The binder covers a patch of loops and short stretches of strand on 4-hydroxy-4-methyl-2-oxoglutarate aldolase, where a phenylalanine and several glycines lie among charged side chains. It is a 75-residue minibinder that meets this surface mainly with four strands. All structures here are modeled, so read every effect on binding as a prediction, not a measurement.

Target sequence: MPESATMTKENFVTCDLLDANPESQVCLPNIEGKSFYSFGGKDKFCGEVVTVKCFEDNSRVKSLLNSDGKDKDGNGKVLVVDGGGSMRCALLGDMIAQSAIDNHWAGVIIYGCVRDVDDMAQMELGVMALGCIPRKSNRRDEGQTDLEISFGDLTLNSGMFVYADNNGIIASDKPLI

Starting binder: GLEDMIKEGYEKAVEKGEEVVELDSEDYRLKVRIEGGIVKFFLWSKNTKKMVELKVPLEKVKDSHYKELVKKISQ

Predicted complex (target, then binder):
Amino acid sequence: MPESATMTKENFVTCDLLDANPESQVCLPNIEGKSFYSFGGKDKFCGEVVTVKCFEDNSRVKSLLNSDGKDKDGNGKVLVVDGGGSMRCALLGDMIAQSAIDNHWAGVIIYGCVRDVDDMAQMELGVMALGCIPRKSNRRDEGQTDLEISFGDLTLNSGMFVYADNNGIIASDKPLI
Amino acid sequence: GLEDMIKEGYEKAVEKGEEVVELDSEDYRLKVRIEGGIVKFFLWSKNTKKMVELKVPLEKVKDSHYKELVKKISQ
């Protein structure tokens, strides 16, 4: 830890955040036989949550990541996508991930799959998902933003805060740093 | 109507063995998936752009669950 013991968006540890904030939500490491893995070039990221609920259609993911990803304080937000845990198709690929970077998103957490993982591993974006698959999802204008989502003992609404590192994912109603 | 469509989707999902069953009507799209003994219903309203979800253990699915989905999408 830094000499001052002050955590920042760049040096936080979810373990320490949770120790200091025991009421925070903690994502289960195994959810119906599936686990989150890091696919992006940043394995530590955090921010204000924006939610999407969808199923095998990435229309909302695309539209949100193509929009401004900064919160009111200028910090990057994190898109959290409840894709129903589908392992059949990818909700995010390198082109939309680049749009997220261009629009200043801090990261994307997907309860579902991604693709283009070799490219994403070189990109300055947090990306966590259940796995990768080369098949892309449909784009039929489905899905809903800002809906309450639940998976892995997380219950999230837009405006909450999420913190992710190699230890896992935690969430809170308030900023922890 | 919509309740009957949801029931049909469930019955097809049980019968077909495919991971996702999709049924489509003028106003709605339904997707039903059975995974790990859990039936997942995803219902999308084309007119309101609202999406609702319901998860039910396979052995517990009954008419009240179809009615619950109809109620949720109508709110």

Each step mutates the binder and is compared with the parent sequence, the best design so far.

Q: Step 1 is V20→L/E22→F/K50→Y. Loop residue V20 rests against target F55 and R88, E22 forms a salt bridge with target R140, and K50 grazes target Q144. What do bulkier side chains do?

A: They are strongly disfavored by the calculation. No reliable binding pose emerges; the lost salt bridge or crowding near target F55 could be responsible.

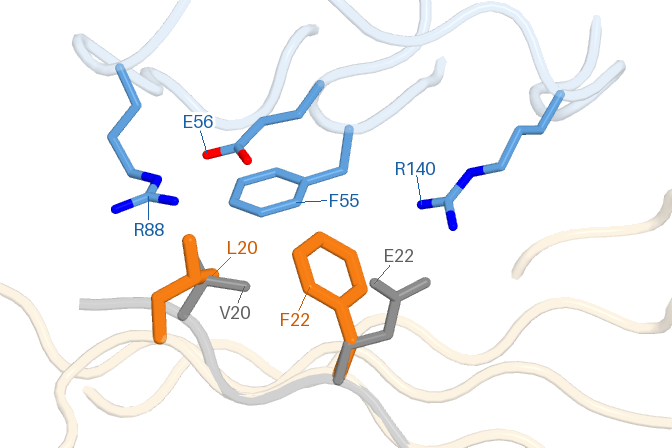
V20→L/E22→F overlaid on the parent pose, with old side chains gray, new ones orange, and target F55, E56, R88 and R140 blue. Each close-up shows one of several predicted models, with close polar atoms joined by dashes; the text counts only contacts that most of the models share.

Q: In strand 2, R29 lies against target R140 and pairs with target E142; in strand 3, F42 covers target F55 and G84. How does R29→S/F42→I fare?

A: It is far inferior by the score, and its placement is uncertain. Both replacements are smaller and probably leave gaps.

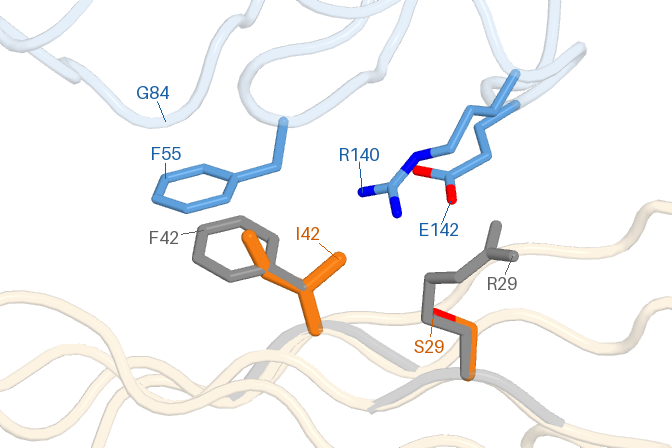
R29→S/F42→I on the parent pose, beside target F55, G84, R140 and E142.

Q: M51, in strand 4, touches target K53, C54 and G143, and its backbone hydrogen-bonds to target Q144. What about M51→N?

A: This mutation is predicted to be harmful. The binder's position becomes unclear, perhaps because a short, polar amide cannot replace methionine's nonpolar packing.

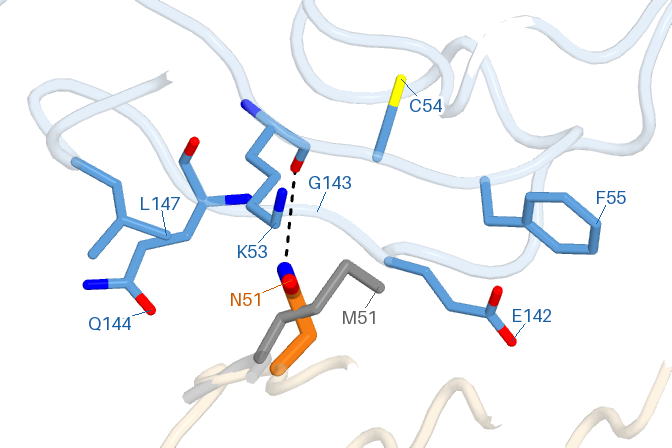
M51→N among target K53, C54, G143 and Q144.

Q: Step 4 is E22→D/E35→A/E53→W. These glutamates form salt bridges with target R140, K34 and K53, respectively. What follows?

A: Affinity is expected to fall sharply, and no dependable complex is modeled. Removing two of the acids is a plausible cause, as is tryptophan's bulk.

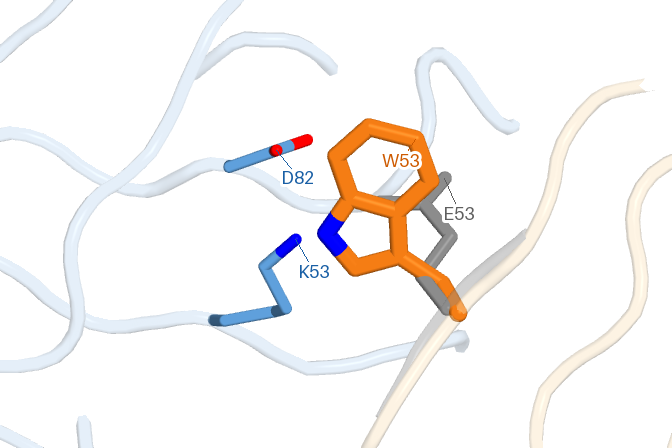
E53→W on the parent pose, near target K53 and D82.

Q: K31, in strand 2, lies on target F55, hydrogen-bonds to its backbone and pairs with target E142. What happens with E22→Q/K31→H/M51→V, which also alters the partners of target R140 and C54?

A: The calculation heavily disfavors it, leaving the pose unresolved. Lost charges and a shorter side chain at 51 may all contribute.

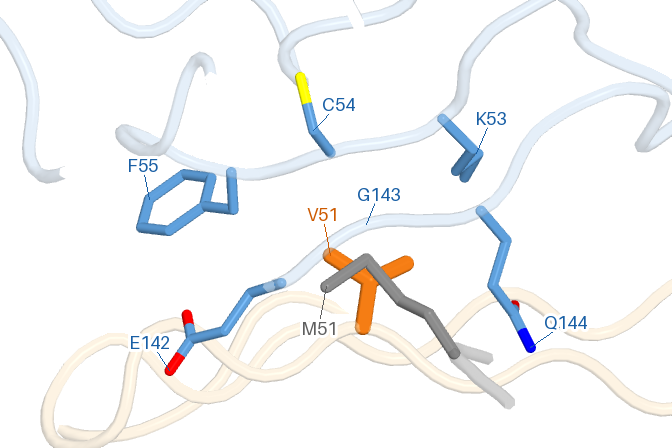
M51→V with target K53, C54, G143 and Q144.

Q: Step 6 is R29→Y/R33→W. R29 pairs with target E142, while R33, on the same strand, only brushes target F55, S86 and M87. How do aromatics compare?

A: They are predicted to be very harmful. No convincing fit is found, possibly because neither ring supplies arginine's charge.

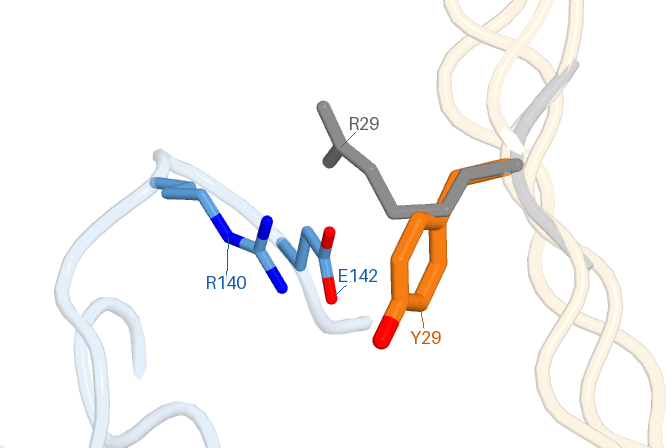
R29→Y on the parent pose, next to target R140 and E142.

Q: V20 and K31 both touch target F55, and E22 pairs with target R140. What does V20→K/E22→K/K31→I do?

A: The variant is much inferior by the score and has no settled pose. The new lysines may be repelled by target R88 and R140.

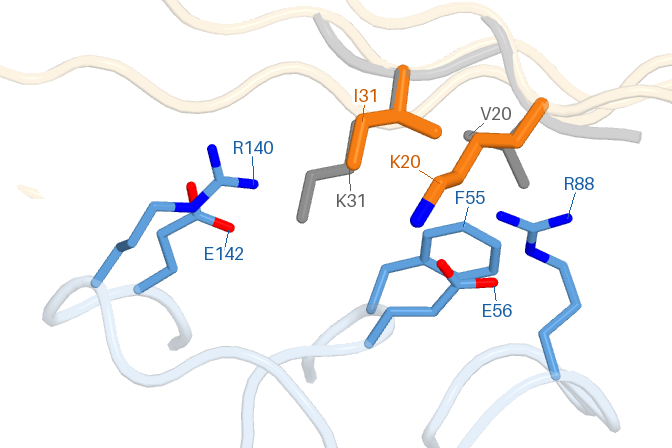
V20→K/K31→I on the parent pose, with target F55, R88, R140 and E142.

Q: Step 8, F42→P, replaces the ring lying over target F55 and G84. What is the effect?

A: It is expected to reduce affinity greatly. The binder cannot be placed reliably; proline removes the aromatic surface and probably distorts the strand too.

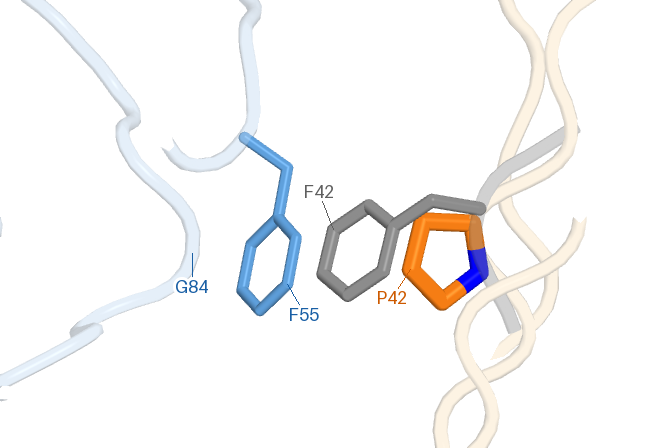
F42→P beside target F55 and G84.

Q: R29→H changes only the arginine against target R140 and E142. How does histidine do?

A: It is strongly disfavored, with no trustworthy pose. Together with the serine and tyrosine variants, this suggests that position 29 needs reach and positive charge.

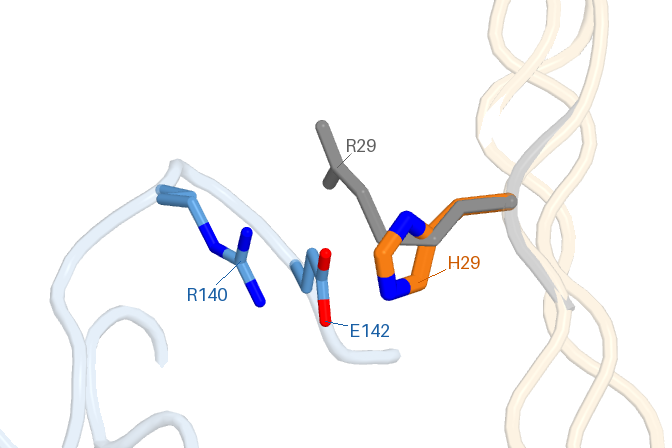
R29→H on the parent pose, facing target R140 and E142.

Q: R33→K keeps the charge of a residue that skims target F55, S86 and M87. What results?

A: The mutation is predicted to be highly harmful, and the binding mode becomes uncertain. Such light contacts do not explain this. The starting binder remains the parent sequence.

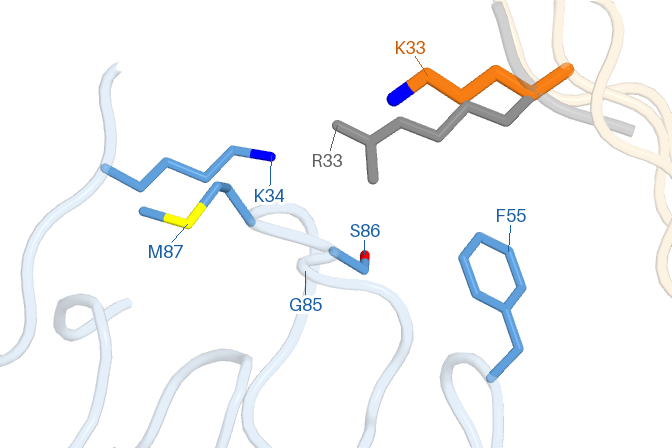
R33→K near target F55, S86 and M87.

Q: Binder E53, in strand 4, forms a salt bridge with target K53 but sits near the like charge of target D82. What does E53→D bring?

A: It is far superior by the score and joins the parent sequence. Aspartate keeps the same neighbors, while binder W44 gains contact with target D141, M51 reaches target F55, and E22 is no longer close to target E142. The shorter acid may let the sheet seat better, though its own contacts do not explain so large a change.

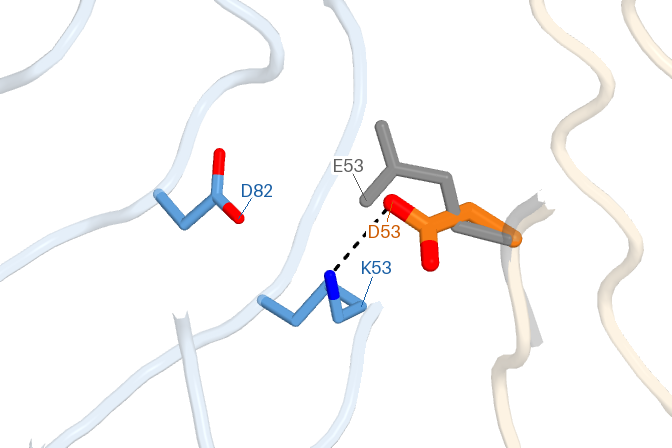
E53→D with target K53 and D82.

Q: Step 12 is K31→A/W44→K. K31 contacts target F55 and E142, and W44, in strand 3, leans on target D141 and E142. How does it compare?

A: A large loss of affinity is expected. The model finds no firm arrangement, probably because both positions give up packing surface.

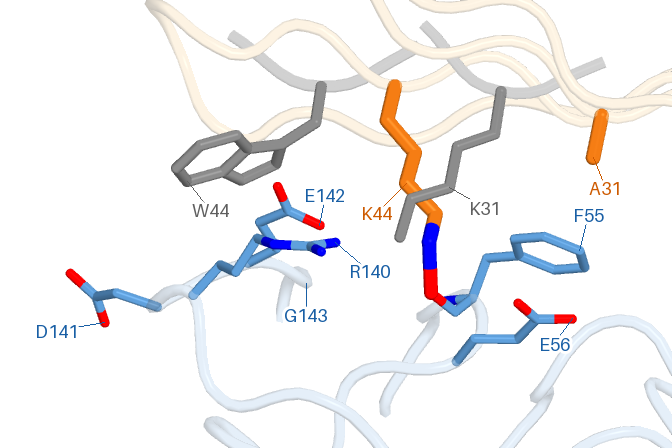
K31→A/W44→K amid target F55, D141, E142 and G143.

Q: Besides contacting target F55 and E142, K31 sits near the positive target R140. Neither G36, in a loop, nor D63, in helix 2, steadily touches the target. What of K31→W/G36→L/D63→P?

A: The calculation favors it, and all three mutations carry forward. W31 lies against target F55 without lysine's hydrogen bond or salt bridge, L36 reaches target E32, and P63 makes no steady contact. Binder W44 loses touch with target D141. Added packing and less repulsion may outweigh the losses, but no single mutation can be credited.

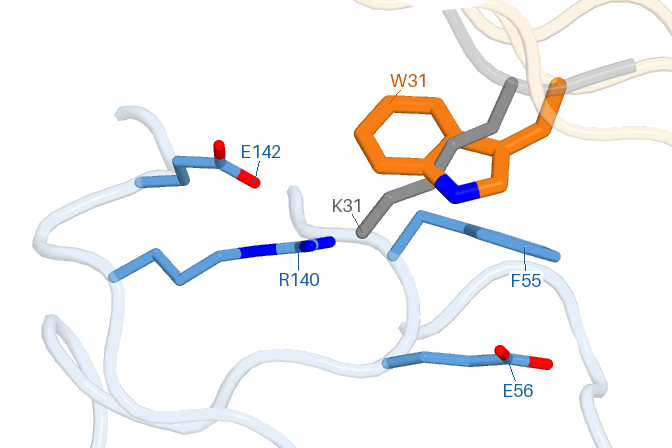
K31→W beside target F55, E56, R140 and E142.

Q: E22 pairs with target R140, and E35 pairs with target K34 while lying near target E32. How does E22→N/E35→D perform?

A: It is inferior by the score. D35 keeps its salt bridge and binder K55 gains a hydrogen bond to the backbone of target S150, but N22 has no lasting contact. The missing bridge to target R140 is the likely cost.

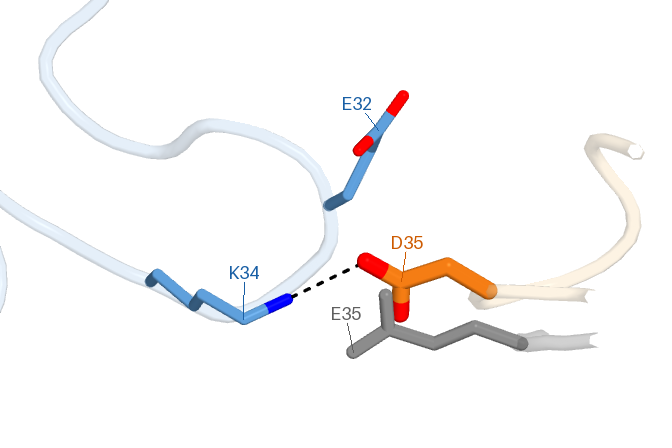
E35→D with target E32 and K34.

Q: W44 now rests on target E142 and G143, and M51 on target K53 and C54. What happens with W44→F/M51→F?

A: The pair is predicted to be helpful and enters the parent sequence. F44 keeps tryptophan's contacts. F51 keeps methionine's, including the backbone hydrogen bond to target Q144, and adds target F55. Fuller packing probably accounts for the gain, even though binder K49 now approaches the positive target R60.

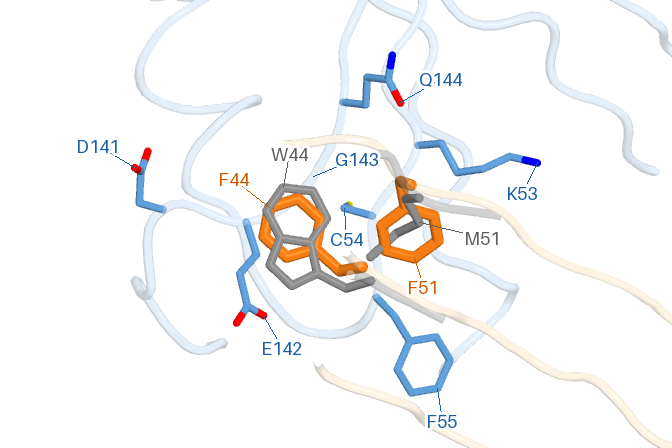
W44→F/M51→F among target K53, C54, F55, E142 and G143.

Q: K49, in strand 4, sits near target R60 and pairs with target D141; D53 sits near target D82 and pairs with target K53. What does K49→L/D53→Y do?

A: It is expected to reduce affinity. L49 only grazes the target loop around D141, and Y53 touches target K53 without a salt bridge. The two charge pairs seem to be worth more than relief from nearby like charges.

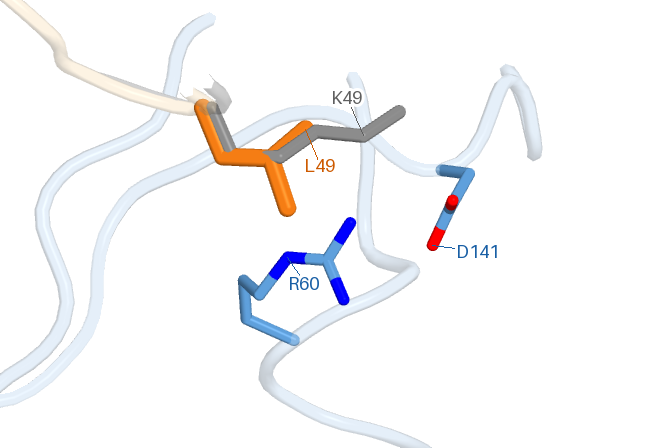
K49→L near target R60 and D141.

The best design of the series comes from step 15. It carries K31→W/G36→L/W44→F/M51→F/E53→D/D63→P, is far superior to the start by the score, and has a confidently modeled interface.

Final binder: GLEDMIKEGYEKAVEKGEEVVELDSEDYRLWVRIELGIVKFFLFSKNTKKFVDLKVPLEKVKPSHYKELVKKISQ

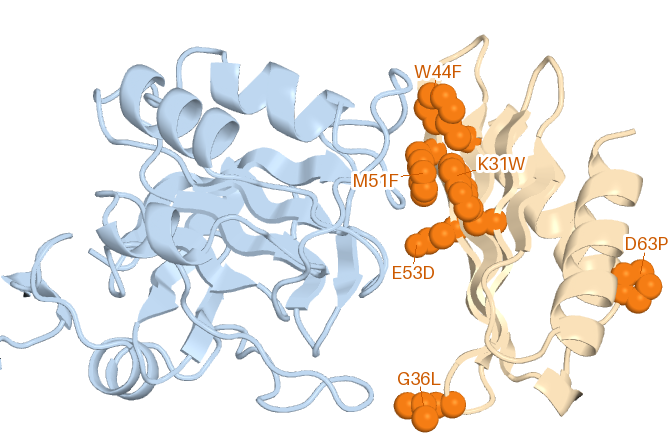
The final complex, with the target pale blue, the binder pale orange, and side chains that differ from the start as orange spheres.

For this target, the predictions favor a nonpolar cluster around target F55, made of binder V20 and aromatic rings at 31, 42 and 51. Another ring at 44 covers target E142 and G143, and L36 meets target E32. Several of these were tested only in combination, so their individual worth is uncertain.

Around that cluster, the predictions favor matched charges: binder E22 with target R140, R29 with target E142, K49 with target D141, and the short acid D53 with target K53, which gives the clearest single gain. Binder E35 and K40 add pairs with target K34 and E32. The calculations argue against removing the tested charge pairs, putting proline at 42 or a small polar residue at 51, and replacing R33, however slight its contacts appear.